# Fitting an antibody to a charged surface of a TfoX/Sxy protein

A surface rich in glutamate, lysine and arginine is awkward to bind, because its charges are costly to strip of water. A partner must either replace that water with well-placed polar groups or rest against the carbon stems of those side chains and the few hydrophobic residues between them. This site on a Chryseobacterium TfoX/Sxy family protein posed that problem for an antibody Fv.

Target sequence: MYNEQLVNRIRETLMHENNVIEKKMFQGLSFMVDDKLCIGVRNEEILCRIDPQQAELELEKEYCRPMIHGKRVAKGYIFVSKEGYHKNKDFQYYIDLCLAYNKVVQKAKKK

Starting Fv: VH: EVQLQQSGPELVKPGASVKISCKASGYTFTTYYMNWVKQSHGKNLEWIGLIDPDDGDTRYNQKFKGKATLTVDKSSRTAYMELLSLTSEDSAVYYCARLLRKTKHMDVWGAGTTVTVSS VL: DIQMTQTTSSLSASLGDRVTISCRASQDILFAVHWYQQKPDGTVNLLIFYATILRSGVPSRFSGSGSGTDYSLTISNLEQEDIATYFCQQAFPEPYTFGGGTKLEIK

Computed backbone of the complex, before any changes:
Amino acid sequence: MYNEQLVNRIRETLMHENNVIEKKMFQGLSFMVDDKLCIGVRNEEILCRIDPQQAELELEKEYCRPMIHGKRVAKGYIFVSKEGYHKNKDFQYYIDLCLAYNKVVQKAKKK
Amino acid sequence: EVQLQQSGPELVKPGASVKISCKASGYTFTTYYMNWVKQSHGKNLEWIGLIDPDDGDTRYNQKFKGKATLTVDKSSRTAYMELLSLTSEDSAVYYCARLLRKTKHMDVWGAGTTVTVSS
Amino acid sequence: DIQMTQTTSSLSASLGDRVTISCRASQDILFAVHWYQQKPDGTVNLLIFYATILRSGVPSRFSGSGSGTDYSLTISNLEQEDIATYFCQQAFPEPYTFGGGTKLEIK
Repeated sequence: MYNEQLVNRIRETLMHENNVIEKKMFQGLSFMVDDKLCIGVRNEEILCRIDPQQAELELEKEYCRPMIHGKRVAKGYIFVSKEGYHKNKDFQYYIDLCLAYNKVVQKAKKK
Repeated sequence: EVQLQQSGPELVKPGASVKISCKASGYTFTTYYMNWVKQSHGKNLEWIGLIDPDDGDTRYNQKFKGKATLTVDKSSRTAYMELLSLTSEDSAVYYCARLLRKTKHMDVWGAGTTVTVSS
Repeated sequence: DIQMTQTTSSLSASLGDRVTISCRASQDILFAVHWYQQKPDGTVNLLIFYATILRSGVPSRFSGSGSGTDYSLTISNLEQEDIATYFCQQAFPEPYTFGGGTKLEIK
């Protein structure tokens, strides 16, 4: 389940990126950029895939929480609640973190 | 720099009440919960409760309902805890600590306030 | 209420050692465990939150691990400044509860 206004807001910030695909994932909607998860929406939270060391710093902030996946805390993934991205500058900050990491994270290689 | 400055030690008689303070600086007071922790005999830690400084809403550990009352003064960025009907079992060090809203970890602690209830 | 058990109340080790402090929850707490260091002067510092996440500024010789009901704090290359009492805290559900603490001494 996901907030459509938030999804549209993310679509607008990604409109200059090539190879963007939307997939239903993690009980919400995920944006794949260059075939790698970049950012997602679950209800009114954004799921950010960012540099793992930066993620640990962001998790010290009051509106961020870790993503639990299976038997572990998923490194590099954080949920940010509405209060943490409400202001446009804070929203853009998280978008920029996601896009920066997306450019350096590697796809799984075939062969 | 984030700091929580607690009021000084209290020596009180059984049956009295005491109000201790925790003044916050270096951050936006209303964005984090403030909570209080009791340490008995230099060892056992017990969570007393929390207050949301934004609206004054409180949640208490059932053990401390009727014993502790949490309040804030936004204008002075100060949290208070009042302890009522003191007994020797209330003699302890009391900490305020800033509590993260989502992860519920206590990232900054005050130095503690010693309360001694004399016989 | 969730009980947090630190079965070792006191631990003695040498400088440079690796020590592990254990904490057990009475039910699954889904990684919602935090580790605190209380120095002899009473100062309390957060070390690790959410089982494994090292707080910024904490030396990397501290690490956390575990899942389900069983969690651990490990201190590698023990230093004199690590003399302290270590507490675990569960953060889900309320009331938040603490382990009884493990006092670390250097022999």

All structures and outcomes here were predicted by modelling, and none was checked by experiment. Antibody residues carry H: or L: for the heavy or light chain and are numbered sequentially along each; target residues have no prefix.

## 1. H:T31, H:L100, H:R101 and L:F31

The first variant changed T to M at position H:31, L to S at H:100, R to N at H:101 and F to D at L:31. H:T31 had grazed E62 and Y63, H:L100 had rested on K61 and E62, and H:R101 on Y63. L:F31 had covered I68, K71, R72 and V73.

The variant was far inferior by the score to the starting design, which served as the first reference. No reliable pose emerged. Replacing two hydrophobic contacts with small polar groups was a plausible cause, though no substitution could be singled out.

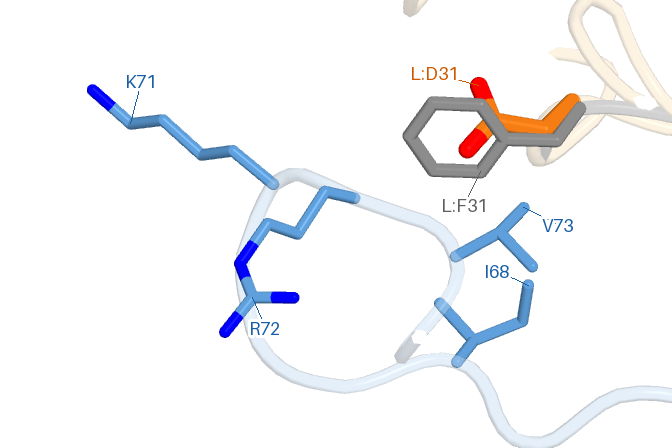
F to D at L:31, overlaid on the earlier pose near I68, K71, R72 and V73, with the old side chain gray, the new one orange and target residues blue. Only one of the repeated predictions is pictured each time, with dashes for its possible hydrogen bonds; the text counts only contacts that most of the models share.

## 2. H:Y32, H:L100, L:F49 and L:I53

Next came Y to L at position H:32, L to I at H:100, F to V at L:49 and I to L at L:53. H:Y32 had hydrogen-bonded to E62, which H:L100 also touched. L:F49 had lain against the helical residues L59 and E60, and L:I53 against E56.

Predicted binding was much weaker, and the antibody could not be placed with confidence. All four replacements were hydrophobic, which suggested that shape mattered as well as greasiness.

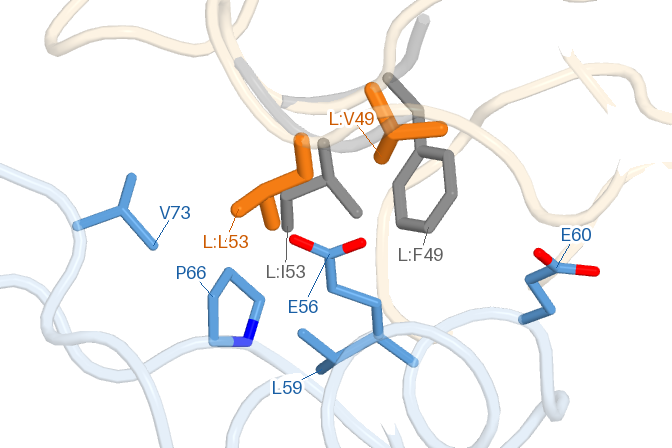
I to L at L:53 and F to V at L:49, overlaid on the earlier pose near E56, L59 and E60.

## 3. H:R101, H:T103, L:I53 and L:S56

This variant combined R to F at position H:101, T to E at H:103, I to V at L:53 and S to N at L:56. H:R101 had contacted Y63, H:T103 had skimmed C64, R65 and P66, and L:I53 had met E56. L:S56 had made backbone and side-chain hydrogen bonds with E60.

By the score it was far inferior, and its pose was uncertain. Disturbing the bonds to E60 or adding negative charge near an acidic stretch might have contributed.

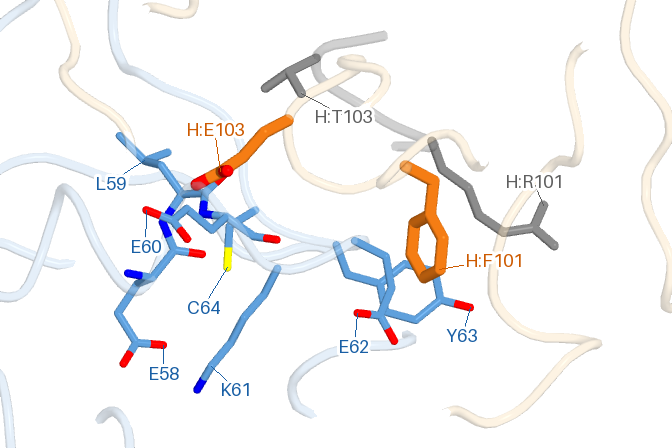
R to F at H:101 and T to E at H:103, overlaid on the earlier pose beside target residues E58 to C64.

## 4. H:L100

A single substitution, L to M at position H:100, replaced the CDR-H3 leucine lying against K61 and E62.

The variant was predicted to bind far more weakly and gave no dependable pose. Methionine is similar in size but unbranched and more flexible, so leucine's compact shape probably mattered against this target loop.

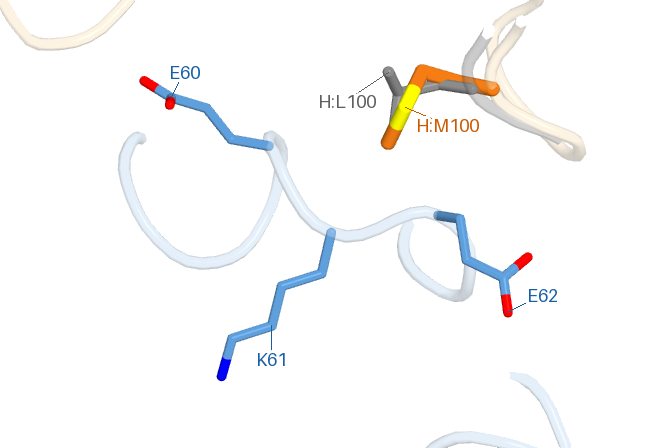
L to M at H:100, with E60, K61 and E62.

## 5. L:F49 and L:Y50

Two neighbours changed together, F to Y at position L:49 and Y to N at L:50. The framework phenylalanine had contacted L59 and E60, and the CDR-L2 tyrosine P66 and I68.

The pair proved far inferior by the score, leaving the binding mode unresolved. Asparagine could hardly cover the nonpolar P66 and I68 as a ring did, although the added hydroxyl at L:49 might also have interfered.

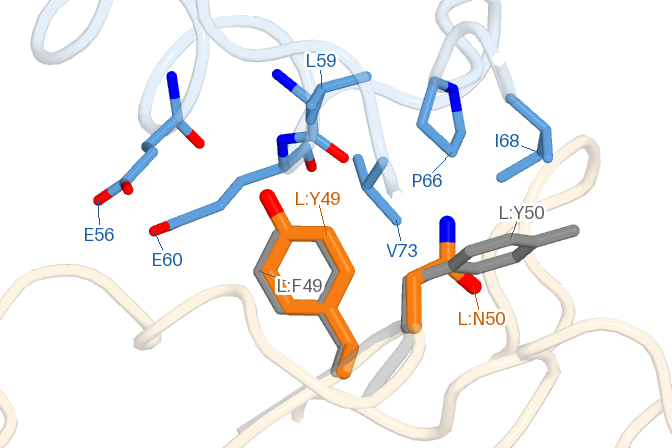
F to Y at L:49 and Y to N at L:50, overlaid on the earlier pose near L59, E60, P66 and I68.

## 6. H:Y32

In CDR-H1, Y to H at position H:32 replaced the ring that had both leaned on E62 and hydrogen-bonded to it.

This variant was predicted to bind more tightly and became the reference. Histidine still lay against E62 but made no hydrogen bond, so that bond was apparently dispensable. A smaller polar ring may have fitted beside the glutamate more easily, though the contacts alone did not explain the gain.

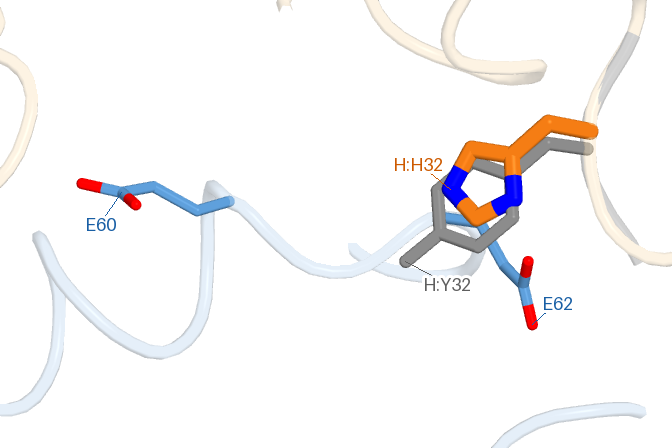
Y to H at H:32, with E60 and E62.

## 7. L:R55

The substitution R to N at position L:55 altered a CDR-L2 residue that had only brushed E60.

The result was far inferior by the score, with no trustworthy pose. So slight a contact could not account for this. The arginine may have offset the nearby acidic residues or supported its own loop.

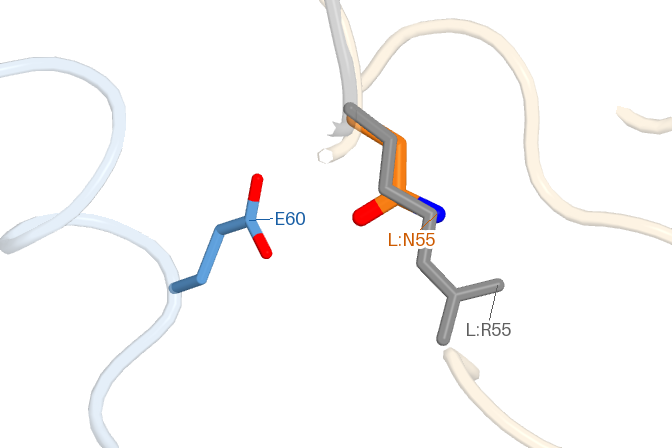
R to N at L:55, overlaid on the earlier pose beside E60.

## 8. H:K102 and L:F31

Here K to M at position H:102 accompanied F to L at L:31. The lysine had touched Y63 and C64, while the phenylalanine had spanned I68 and K71 to V73.

Modelled binding was tighter, and both substitutions entered the reference. H:M102 kept the lysine's contacts and added R65 and S81. L:L31 retained I68 and R72, and L:S67 now met K71. An uncharged chain probably sat more comfortably beside R65 than lysine could, but neither substitution was tested alone.

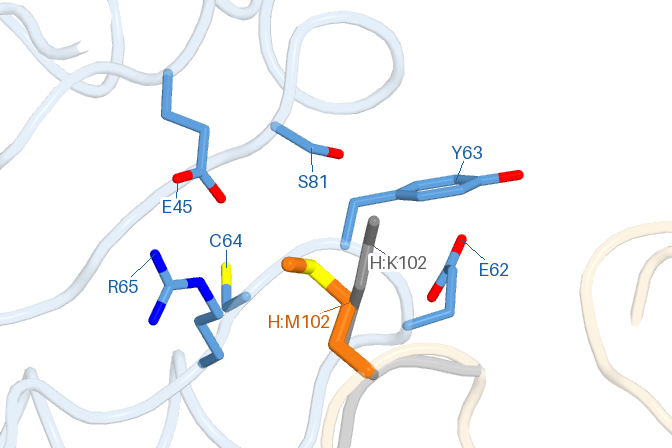
K to M at H:102, with target residues including Y63, C64, R65 and S81.

## 9. L:T52

The next variant carried T to V at position L:52, where threonine had scarcely reached V73.

It was about level by the score, so the reference stayed. With a methyl in place of the hydroxyl, valine settled against V73, but L:S67 lost its contact with K71. The two effects may have cancelled.

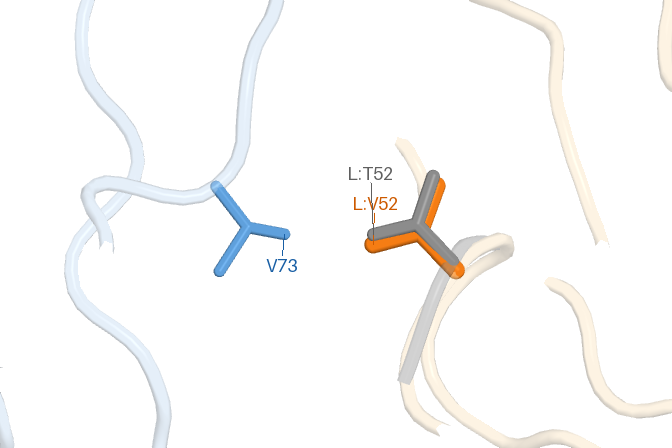
T to V at L:52, with V73.

## 10. H:T31, H:H105, L:L31 and L:L54

The substitutions were T to I at position H:31, H to T at H:105, L back to F at L:31 and L to R at L:54. In the reference, H:T31 lay against E62 and L:L31 against I68 and R72. H:H105 only grazed L59, as L:L54 did E56 and E60.

The combination was predicted to bind far more weakly. H:I31 stayed on E62, L:F31 regained its broad footprint, L:R54 remained peripheral and H:T105 had no stable contact. H:H32 and H:R101 gained hydrogen bonds to E62, while H:L100 lost E62 and L:S67 lost K71. The added bonds seemingly failed to compensate for altered packing, but the cause remained ambiguous.

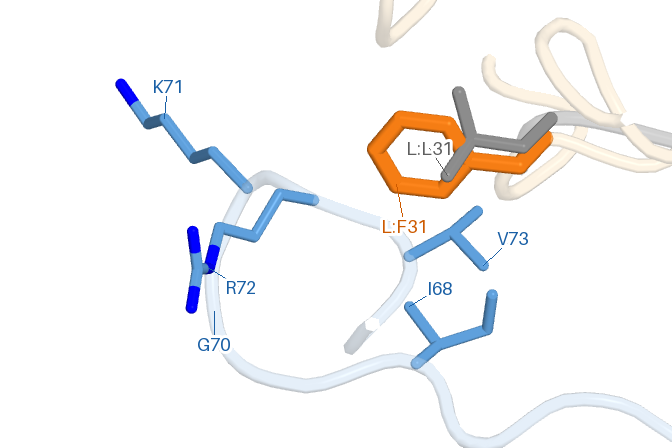
L to F at L:31, with I68 and G70 to V73.

## 11. H:T31

On its own, T to I at position H:31 replaced the threonine resting on E62.

The variant was inferior to the reference by the score. Isoleucine kept that contact, and H:R101 gained packing, a backbone hydrogen bond and a salt bridge with E62. These gains did not explain the loss; perhaps a polar side chain suited the carboxylate's surroundings better.

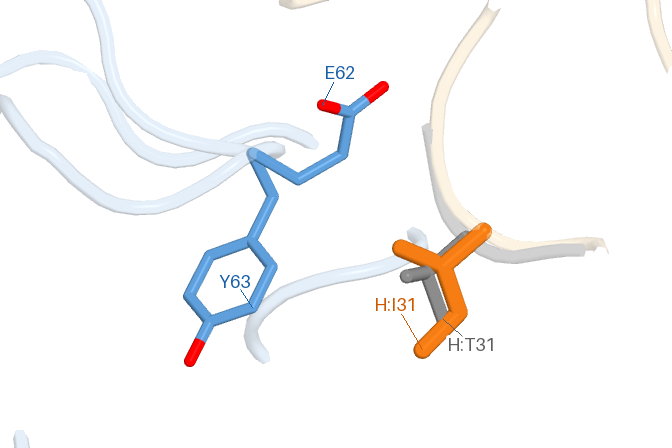
T to I at H:31, with E62 and Y63.

## 12. H:H32 and L:L54

This variant paired H to D at position H:32 with L to N at L:54. The histidine had lain against E62, and the leucine at the fringe of E56 and E60.

Computed binding was much weaker, and no convincing pose was found. Repulsion between aspartate and E62 was the simplest reading, though L:N54 could have contributed.

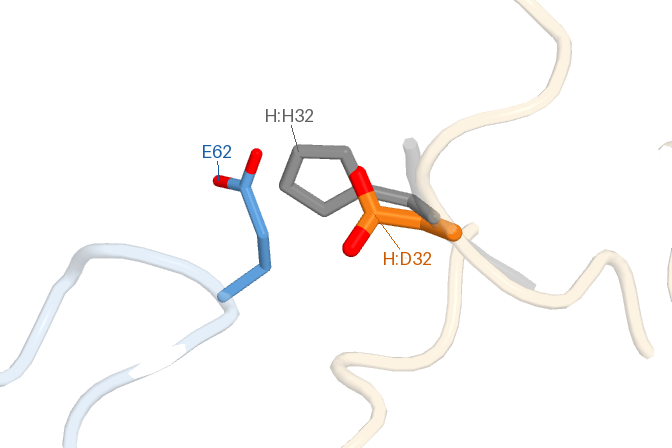
H to D at H:32, with E62.

## 13. L:L31

In CDR-L1, L to Q at position L:31 exchanged the leucine touching I68 and R72 for an amide.

The score placed it as far inferior, and its pose was unreliable. I68 and the stem of R72 probably needed a nonpolar partner, consistent with the earlier variant carrying aspartate here.

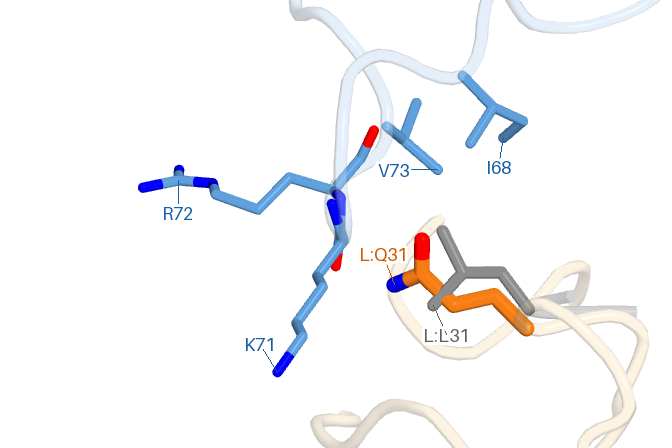
L to Q at L:31, overlaid on the earlier pose near I68, K71, R72 and V73.

## 14. H:L100 and L:F49

The substitutions L to F at position H:100 and F to M at L:49 changed the leucine on E62 and the ring on L59 and E60.

This variant was expected to bind far more weakly and had no well-defined pose. Every variant altering either position had fared badly, suggesting close steric requirements, although only H:100 had been changed alone.

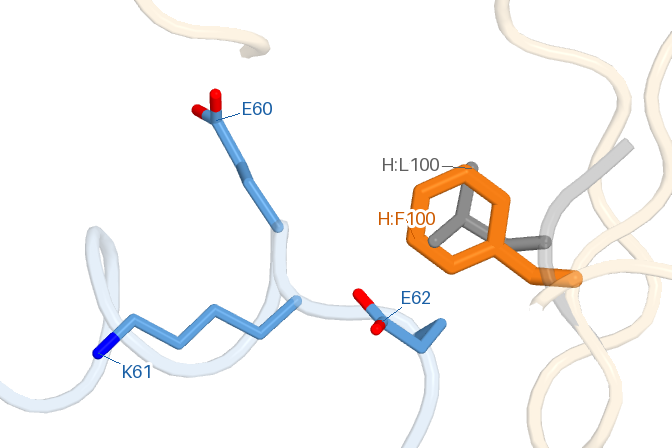
L to F at H:100, with E60, K61 and E62.

## 15. L:L30, L:T52, L:L54 and L:P93

The light chain received L to N at position L:30, T to V at L:52, L to R at L:54 and P to S at L:93. L:L30 and L:P93 had made no lasting target contact. L:T52 had brushed V73, and L:L54 had brushed E56 and E60.

The variant was superior by the score and became the reference. L:V52 rested on V73, this time with L:S67 still on K71, and H:T103 gained packing against R65. L:N30 lightly touched I68 and G70, L:R54 stayed marginal and L:S93 made no steady contact. Since valine alone had been neutral, the other substitutions presumably contributed, possibly through arginine's attraction to E56 and E60. However, L:R54 had also appeared in a far inferior combination.

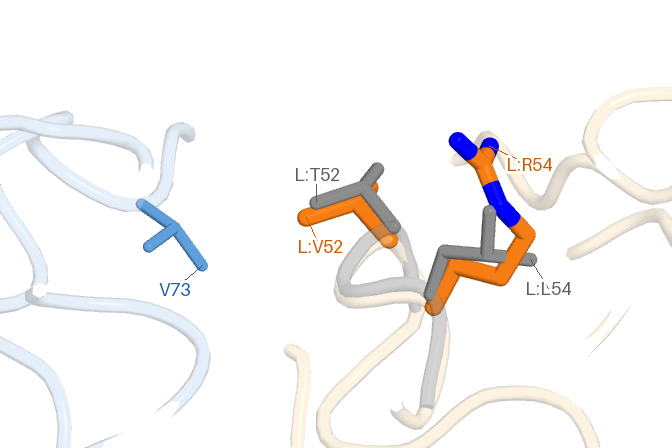
L to R at L:54 and T to V at L:52, with V73.

## What this target wanted

The best design was variant 15, which also carried the substitutions from variants 6 and 8. It was far superior to the start by the score, with a confidently predicted interface.

Final Fv: VH: EVQLQQSGPELVKPGASVKISCKASGYTFTTHYMNWVKQSHGKNLEWIGLIDPDDGDTRYNQKFKGKATLTVDKSSRTAYMELLSLTSEDSAVYYCARLLRMTKHMDVWGAGTTVTVSS VL: DIQMTQTTSSLSASLGDRVTISCRASQDINLAVHWYQQKPDGTVNLLIFYAVIRRSGVPSRFSGSGSGTDYSLTISNLEQEDIATYFCQQAFSEPYTFGGGTKLEIK

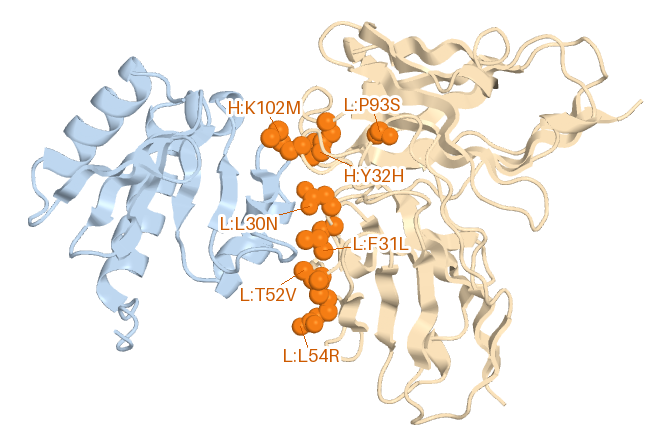
The final complex, with the target pale blue, the antibody pale orange and side chains that differ from the start as orange spheres.

The predictions favored closely fitted, mostly uncharged side chains on this charged surface. In the heavy chain, these were histidine at H:32 and leucine at H:100 against E62, methionine at H:102 across Y63 to R65 and S81, and threonine at H:31 and H:103. In the light chain, they were rings at L:49 and L:50 over L59, E60, P66 and I68, and aliphatic residues at L:31, L:52 and L:53 against I68, V73 and E56 respectively. L:S56 supplied hydrogen bonds to E60, with L:R55 worth keeping nearby.

The predictions argued against reshaping H:L100, making L:31 polar and, less certainly, placing an acid beside E62. Extra hydrogen bonds or a salt bridge to E62 were no guarantee of tighter predicted binding.